What a Helicobacter pylori repeat protein asks of a small helical binder

Target, a tetratricopeptide repeat protein from Helicobacter pylori (possibly one domain of it): MAEQDSKELILSGITIYTDKNSTRAKKYFEKACGLNDADGCIILREIYSKAITRENARESIKKALEHTATAKACKLNDAEKCKKLAEFYFKANDLKKTLEYYSKSCKLNDAKGCYALVALYNEGVAKDEKQMTESLKKACGLGLKEACDILKEQK
Starting binder, a 93-residue minibinder: SDEEEEKREKNRVPYRIAIKLIFSLRALIAINKEEEEDEEDEEEKEKRRKEDKKLYKESLELIDELKEALPDEKFLVSALSSVKELVEEALAS

The predicted pose of the binder on its target:
Amino acid sequence: MAEQDSKELILSGITIYTDKNSTRAKKYFEKACGLNDADGCIILREIYSKAITRENARESIKKALEHTATAKACKLNDAEKCKKLAEFYFKANDLKKTLEYYSKSCKLNDAKGCYALVALYNEGVAKDEKQMTESLKKACGLGLKEACDILKEQK
Amino acid sequence: SDEEEEKREKNRVPYRIAIKLIFSLRALIAINKEEEEDEEDEEEKEKRRKEDKKLYKESLELIDELKEALPDEKFLVSALSSVKELVEEALAS
């Protein structure tokens, strides 16, 4: 009963949103979220956190397309794009994906990707002193002076 | 916990991209229809239509990818199919 009511609220809200009544549509999503509908809550968080304007709509579409292109390029072993993908996940507070993609960037010989791993280990996000040292050595070997300077101080 | 894992599943990137894409495309299409009706500058209309047609074409491909990435999300698949029809209509106009 409540699940069917919340799904109807979501569908009605989408219909009202399409009819250019964003404020009225929001109320439907608020009701659905109050019934513990995850989609209603996500719509409120992701869509209604900013003003609904042409520019914000274009920006959101462009970011979605850019992220997807970045993910595809990383799947094709573009080291720079794997680093950018990790940066995205870092801003999204997904530390597991952050480490995964910085590690891939580093394996693909991006010095800044290796150095980003060092920073995450040094901040205590992940604990692996052996991995930190190896990543630091690789960043230095790839020409990143900052990494080399840190290695000189450790020796 | 199981609750934290379920929240992480809903926070996964394809799910959030699908939500944002659906609503942003619907908003852009609706706003463009409204402003085109009131706009008198034909050159500005054509420039905007050209710019947005590129976004619409790229979005069609992403919509199909998201439907394949999220096959068990019945609500999102339906909403993605619905917005795809709107985008195709906007491209045809």
């Amino acid at each position: 009963m409540a699940e069917q009511d919340s799904k109807e609220l979501i569908l009605s809200g989408i219909t009202i949103y399409t009819d250019k009544n964003s404020t009225r549509a929001k109320k439907y999503f608020e009701k659905a979220c109050g019934l513990n509908d995850a989609d209603g809550c996500i719509i409120l968080r992701e869509i209604y956190s900013k003003a609904i304007t042409r520019e914000n709509a274009r920006e959101s579409i462009k970011k979605a397309l850019e992220h997807t292109a970045t993910a595809k390029a990383c799947k094709l072993n573009d080291a720079e794009k794997c680093k950018k993908l990790a940066e995205f996940y870092f801003k999204a507070n997904d530390l597991k994906k952050t480490l995964e993609y910085y590690s891939k960037s580093c394996k693909l010989n991006d010095a800044k990707g290796c150095y980003a791993l060092v920073a995450l280990y040094n901040e205590g996000v992940a604990k692996d002193e052996k991995q930190m040292t190896e990543s630091l050595k690789k960043a230095c070997g790839l020409g990143l002076k900052e990494a080399c300077d840190i290695l000189k101080e450790q020796k | 916990s199981d609750e934290e894992e379920e929240k992480r599943e809903k926070n996964r990137v394809p799910y959030r991209i699908a939500i944002k894409l659906i609503f942003s495309l619907r908003a852009l299409i609706a706003i463009n229809k409204e402003e085109e009706e009131d706009e008198e500058d034909e050159e500005e209309k054509e420039k905007r239509r050209k710019e947005d047609k590129k976004l619409y074409k790229e979005s069609l491909e992403l919509i199909d990818e998201l439907k394949e990435a999220l096959p068990d999300e019945k609500f999102l698949v339906s909403a993605l199919s619905s917005v795809k029809e709107l985008v195709e209509e906007a491209l045809a106009s």

The binder meets the target mostly through helices 1 and 2. From helix 1, Phe23 sits among target residues Ile14, Tyr17, Phe29, Ile43 and Ile47, while Leu21, Leu25 and Leu28 reach target Ile61. From helix 2, Leu55 also covers Ile61, and Leu62 lies against Ala64, Leu65 and Thr68. Charged pairs surround this greasy core: binder Lys20 with target Glu46, Glu35 with Arg54, Glu51 and Asp52 with Arg58, and Glu65 with Lys72. Helix 3 has no steady contact at the start.

The structures here are modelled, and every change in binding is a computed prediction that nobody has measured. Each variant alters the working design, meaning the best predicted binder so far, which is at first the starting binder.

After Ile31 to Glu, Glu35 to Gln and Phe75 to Arg, does the binder bind the target more or less avidly? In helix 1, Ile31 packs against target Thr53 and Arg54, and Glu35 forms a salt bridge with Arg54. Phe75, in helix 3, has no steady contact.

Result: Apparently neither; predicted binding looks about unchanged, and the working design stays as it was. Glu31 keeps only Arg54, and Gln35 swaps the salt bridge for a hydrogen bond to it. Arg75 gains a salt bridge with target Glu8, a hydrogen bond to Ser12 and packing on Leu11. Perhaps the new contacts offset the lost charge pair.

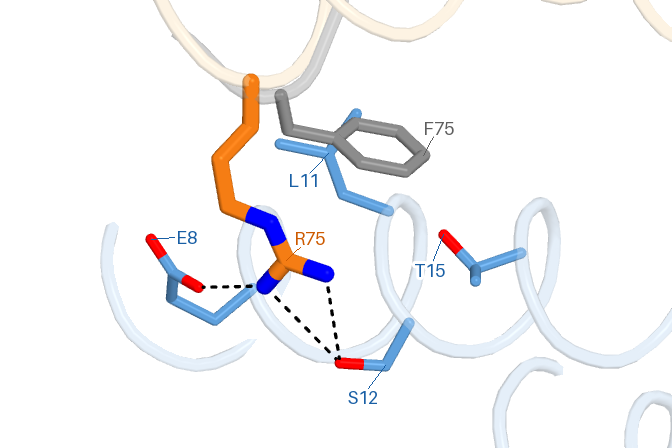
Close-up of Phe75 to Arg near target Glu8, Leu11, Ser12 and Thr15, with the old side chain gray, the new one orange and the target's residues blue. Here and below, any dashes link polar atoms that lie close in one sampled model; the description keeps to bonds found in a majority of the models.

Does the Arg48 to Ser variant weaken or strengthen the association of the binder with the target? Arg48, in helix 2, lies along target Arg54, placing two positive charges close together.

Result: It is predicted to do neither, so Arg48 remains. Ser48 makes a hydrogen bond to target Arg58 but gives up the packing on Arg54. Relief from the like charges may be balanced by the loss of a long side chain's contact.

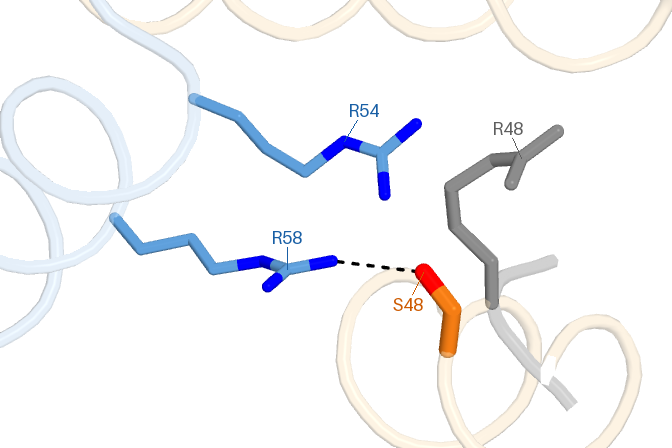
Close-up of Arg48 to Ser, with target Arg54 and Arg58.

If the binder carried Phe75 to Val, would its binding to the target get stronger? Phe75 is still without a steady target contact in the working design.

Result: No, binding is expected to stay about the same, and the mutation is not kept. Val75 does pack on target Leu11, a sensible pairing of two nonpolar side chains. Elsewhere, though, Lys20 loses its packing on Glu46 and Leu55 its packing on Ile61, which may cancel the gain.

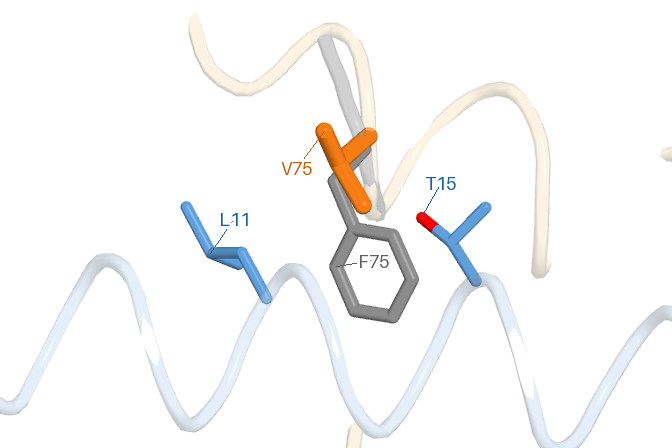
Close-up of Phe75 to Val, with target Leu11 and Thr15.

Suppose Arg16 to Asp, Leu28 to Trp and Leu55 to Trp were introduced into the binder together. What would happen to its binding? Arg16 lies near target Arg45, a like charge. Leu28 and Leu55, from helices 1 and 2, both pack on Arg58 and Ile61, and Leu55 also touches Lys62.

Result: It would probably weaken by a large margin, according to the prediction, and the working design is unchanged. The model no longer settles on a trustworthy arrangement, so no new contacts can be read. Two much bulkier side chains may not fit where the leucines meet, but the three mutations cannot be separated.

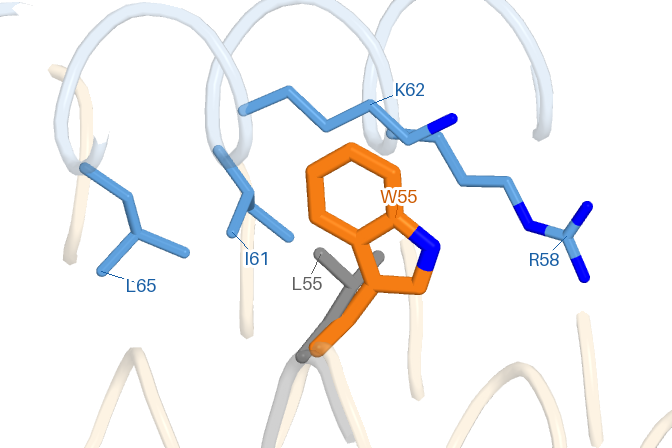
Close-up of Leu55 to Trp, laid onto the earlier design's pose, with target Arg58, Ile61, Lys62 and Leu65.

After Ser59 to Met, does the binder bind the target more or less avidly? Ser59, in helix 2, only grazes target Ile61 and Leu65.

Result: Less avidly, the model predicts, and Ser59 stays. Met59 actually packs on both Ile61 and Leu65, so its own contacts don't explain the loss. Nearby, binder Glu51 moves its salt bridge from target Arg58 to Arg54. More greasy contact is evidently no guarantee of a better prediction.

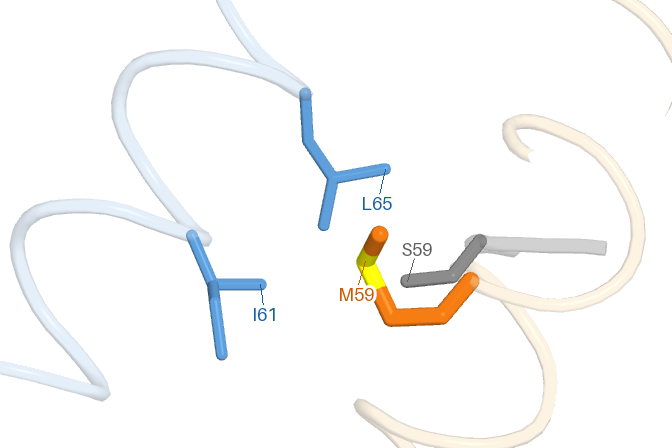
Close-up of Ser59 to Met, with target Ile61 and Leu65.

Does the Val13 to Met variant weaken or strengthen the association of the binder with the target? Val13, early in helix 1, packs on target His67, Phe88 and Tyr89.

Result: Neither, by prediction, and Val13 is retained. Met13 holds on to His67 and Tyr89 but loses Phe88. Both side chains are nonpolar, which probably explains why the exchange matters little.

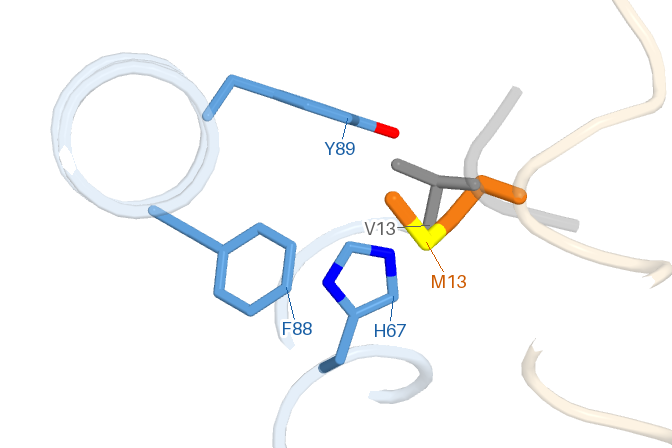
Close-up of Val13 to Met, with target His67, Phe88 and Tyr89.

If the binder carried Lys7 to Arg, Arg48 to Glu and Phe75 to Leu, would its binding to the target get stronger? Binder Lys7 and Phe75 have no steady contact, while Arg48 packs on target Arg54.

Result: No, binding is predicted to stay about the same, and none of the three is adopted. Arg7 still touches nothing steadily, and Leu75 packs on target Leu11. Glu48 forms a salt bridge with target Arg58, but binder Glu51 loses its own with that residue. One charge pair seems to have been traded for another.

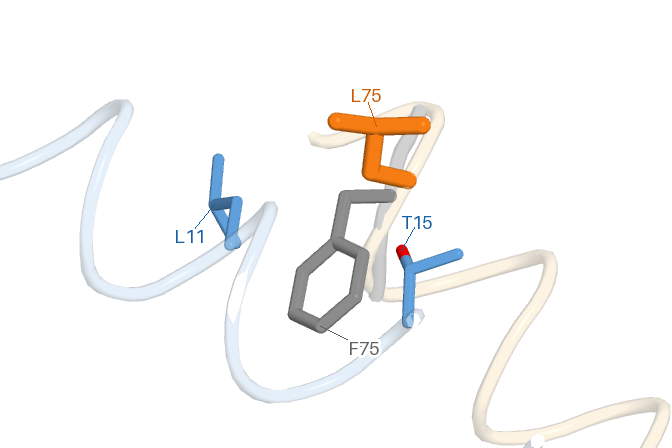
Close-up of Phe75 to Leu, with target Leu11 and Thr15.

Suppose Arg8 to Tyr, Arg26 to Val and Glu58 to Met were introduced into the binder. What would happen to its binding? In helix 1, Arg8 has no steady contact, and Arg26 packs on target Tyr17 and hydrogen-bonds to Thr18. Glu58, in helix 2, packs on Leu65.

Result: Probably little change at all, so the working design carries on without them. Tyr8 finds no steady contact, and Met58 still packs on Leu65. Val26 packs on Tyr17 and Thr18 but cannot replace the hydrogen bond; its nonpolar contact may make up for that.

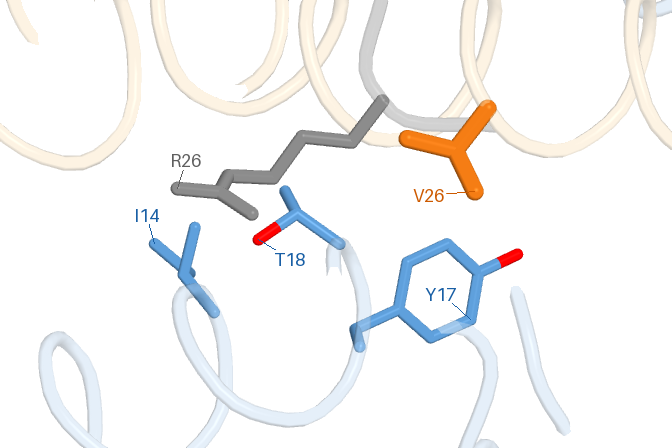
Close-up of Arg26 to Val, with target Ile14, Tyr17 and Thr18.

After Arg48 to Asn, Leu66 to Phe and Glu85 to Ala, does the binder bind the target more or less avidly? Arg48 packs on like-charged target Arg54. Leu66, in helix 2, and Glu85, in helix 3, have no steady contact.

Result: More avidly, it is predicted, and all three mutations enter the working design. Asn48 still packs on Arg54 and adds a hydrogen bond to Arg58. Phe66 only brushes Thr68, and Ala85 touches nothing steadily. Losing the positive charge at 48 cannot be the whole story, since Ser48 alone brought no clear gain; which mutation helps remains open.

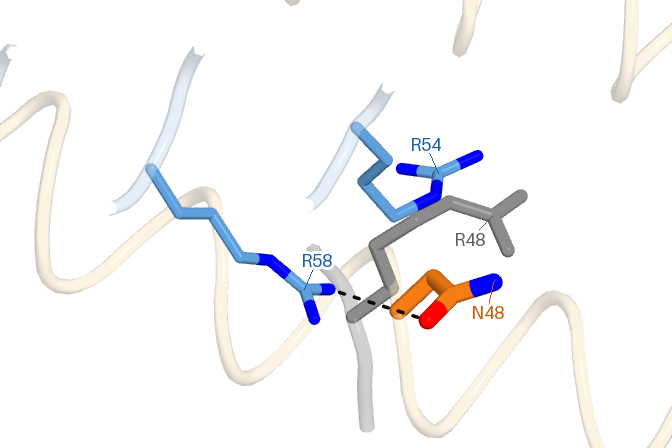
Close-up of Arg48 to Asn, with target Arg54 and Arg58.

Does the Leu25 to Phe variant weaken or strengthen the association of the binder with the target? Leu25, in helix 1, packs on target Ile61.

Result: It is expected to do neither, and Leu25 remains. Phe25 packs on Ile61 just as Leu25 did. Swapping one nonpolar side chain for another apparently preserves what this contact offers.

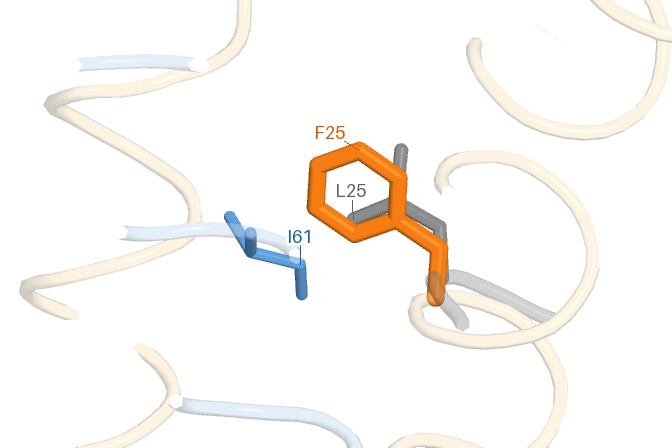
Close-up of Leu25 to Phe, with target Ile61.

If the binder carried Ala27 to Val, would its binding to the target get stronger? Ala27, in helix 1, makes only slight contact with target Tyr17 and Ile52.

Result: Yes, the prediction is that it would get stronger, and Val27 joins the working design. It packs on target Ile52 and Ala57. As this is a single mutation, the predicted gain belongs to it, probably because a slightly larger nonpolar side chain covers more of this nonpolar surface.

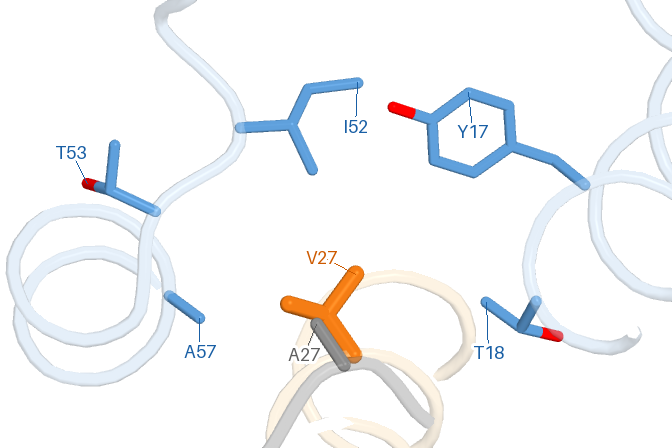
Close-up of Ala27 to Val, with target Tyr17, Thr18, Ile52, Thr53 and Ala57.

Suppose Asn48 to His were introduced into the binder. What would happen to its binding? Asn48, now part of the working design, packs on target Arg54 and hydrogen-bonds to Arg58.

Result: Probably little change at all, so Asn48 stays. His48 packs on Arg54 and hydrogen-bonds to it, but no longer to Arg58. One polar contact appears to stand in for the other.

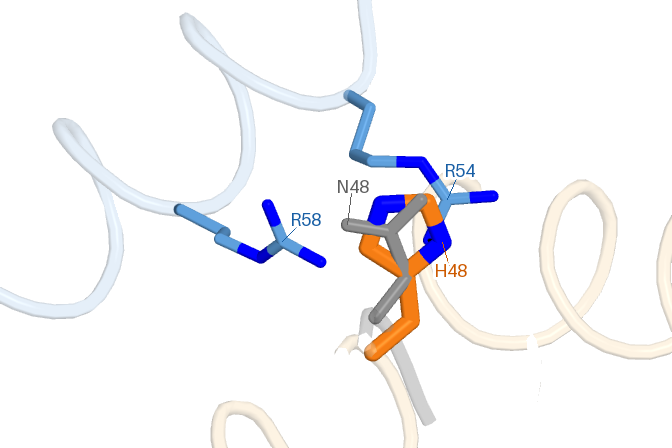
Close-up of Asn48 to His, with target Arg54 and Arg58.

After Lys20 to Pro, Phe23 to Met and Ser24 to Val, does the binder bind the target more or less avidly? All three lie in helix 1. Lys20 forms a salt bridge with target Glu46 and packs on Ser60. Phe23 packs on Ile14, Tyr17, Thr18, Ile43 and Ile52, and Ser24 on Ala57 and Ile61.

Result: Far less avidly, by prediction, and the working design is untouched. Pro20 loses the salt bridge and merely skims Ile47 and Ser60. Met23 and Val24 still pack well, but Arg12 loses its hydrogen bonds to the backbone of target Ala92 and Asn93. Proline is a poor fit within a helix, a likely contributor, though the mutations were not tested apart.

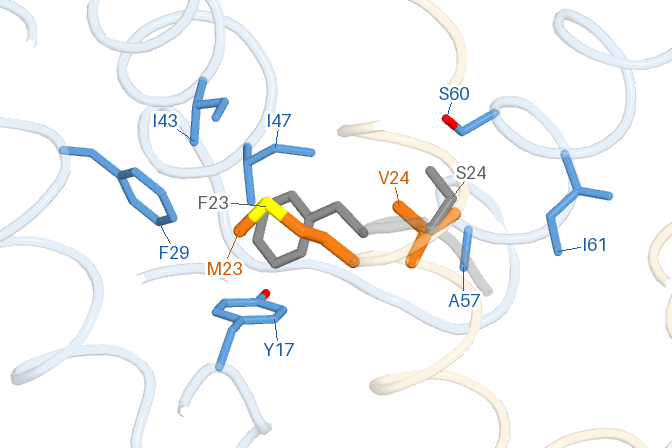
Close-up of Phe23 to Met and Ser24 to Val, with target Tyr17, Phe29, Ile43, Ile47, Ala57, Ser60 and Ile61.

Does the Ile17 to Leu variant weaken or strengthen the association of the binder with the target? Ile17, in helix 1, packs on target Ala64, His67 and Phe88.

Result: Neither, the model suggests, and Ile17 is kept. Leu17 retains His67 and Phe88 but drops Ala64. The two side chains are equally nonpolar and alike in size, which fits the small effect.

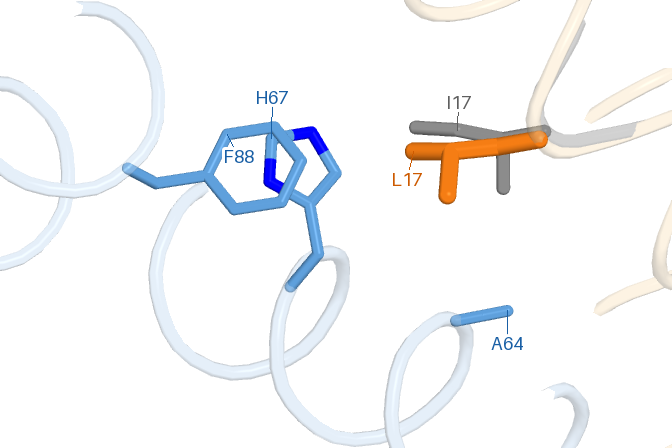
Close-up of Ile17 to Leu, with target Ala64, His67 and Phe88.

If the binder carried Leu25 to Ile, Val27 to Tyr and Glu35 to Tyr, would its binding to the target get stronger? Leu25 packs on target Ile61, Val27 on Ile52 and Ala57, and Glu35 has its salt bridge with Arg54.

Result: No, it is predicted to weaken greatly instead, and the working design stands. Ile25 keeps Ile61. Tyr27 packs on Ile52 and Thr53 but leaves Ala57, and Tyr35 has no steady contact. The lost charge pair with Arg54 may contribute, but the blame cannot be divided among the three.

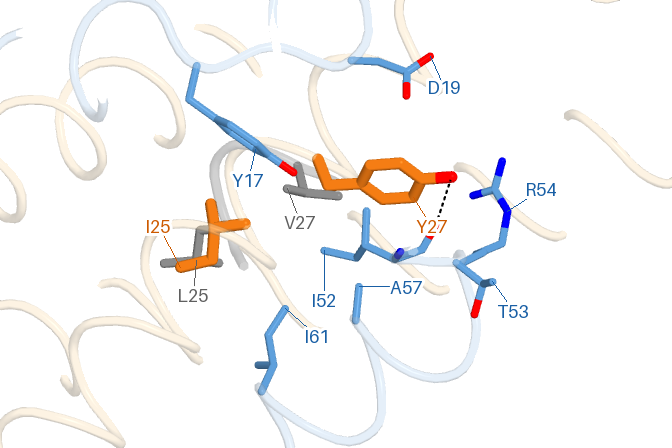
Close-up of Val27 to Tyr and Leu25 to Ile, with target Tyr17, Asp19, Ile52, Thr53, Arg54, Ala57 and Ile61.

Suppose Ser24 to Glu, Asn48 to Lys and Leu76 to Glu were introduced into the binder. What would happen to its binding? Ser24 packs on target Ala57 and Ile61, Asn48 packs on Arg54 and hydrogen-bonds to Arg58, and Leu76, in helix 3, packs on Leu11.

Result: It would probably weaken, and none of the three is taken up. Glu24 packs on Ala57, Ser60 and Ile61 but sits near like-charged Glu46. Lys48 scarcely meets Arg54 and loses the hydrogen bond, while Glu76 has only a faint hold on Lys7 and Leu11. Poorly matched charges are a plausible cause, shared among the three in unknown proportion.

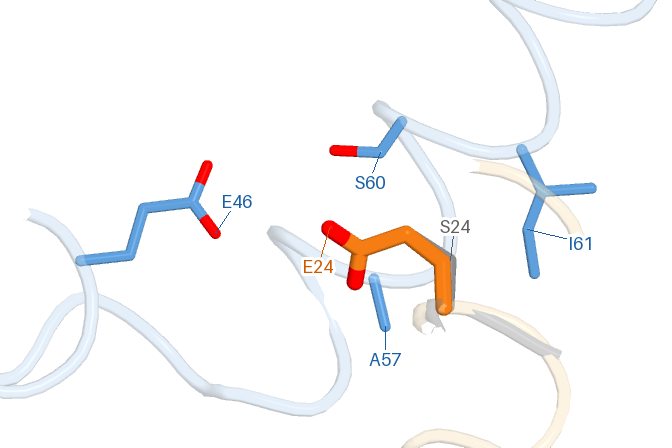
Close-up of Ser24 to Glu, with target Glu46, Ala57, Ser60 and Ile61.

The overall best is therefore the working design with Asn48, Phe66, Ala85 and Val27, predicted to bind far better than the starting binder.

Final binder: SDEEEEKREKNRVPYRIAIKLIFSLRVLIAINKEEEEDEEDEEEKEKNRKEDKKLYKESLELIDEFKEALPDEKFLVSALSSVKALVEEALAS

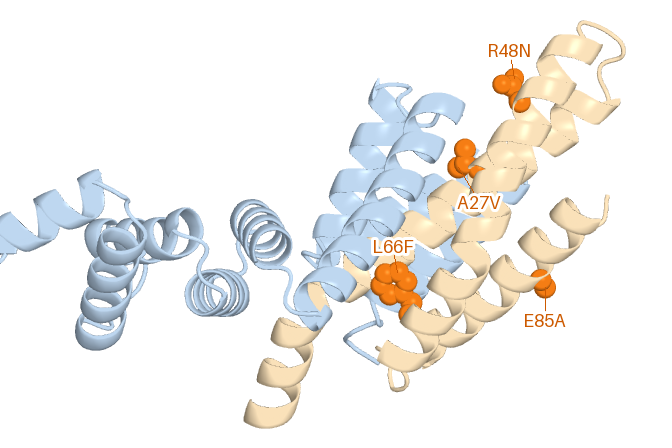
The whole final complex, with the target pale blue, the binder pale orange and the side chains that differ from the start shown as orange spheres.

What does this target want from a binder? The predictions favor a nonpolar stripe along helix 1, with Phe23 among target Ile14, Tyr17, Ile43 and Ile52, and Leu21, Leu25 and Leu28 around Ile61. Leu55 and Leu62 extend it from helix 2. Positions 13, 17 and 25 each accept one similar nonpolar swap with little predicted change. Position 27 favors Val over Ala; Tyr there appeared only in a much weaker combination, so its own effect is unknown.

Around that stripe, the target's charges call for opposite ones: acidic binder residues at 35, 51, 52 and 65 for Arg54, Arg58 and Lys72, and basic ones at 16 and 20 for Asp39 and Glu46. Position 48 suits Asn, though Ser and His on their own change little, and Lys appeared only in a weaker group. Position 75 tolerates varied side chains without clear benefit.

The predictions advise against Met at 59. More tentatively, because the mutations came in groups, they caution against Pro at 20, Trp at 28 and 55, loss of the acid at 35, and Glu at 24 or 76.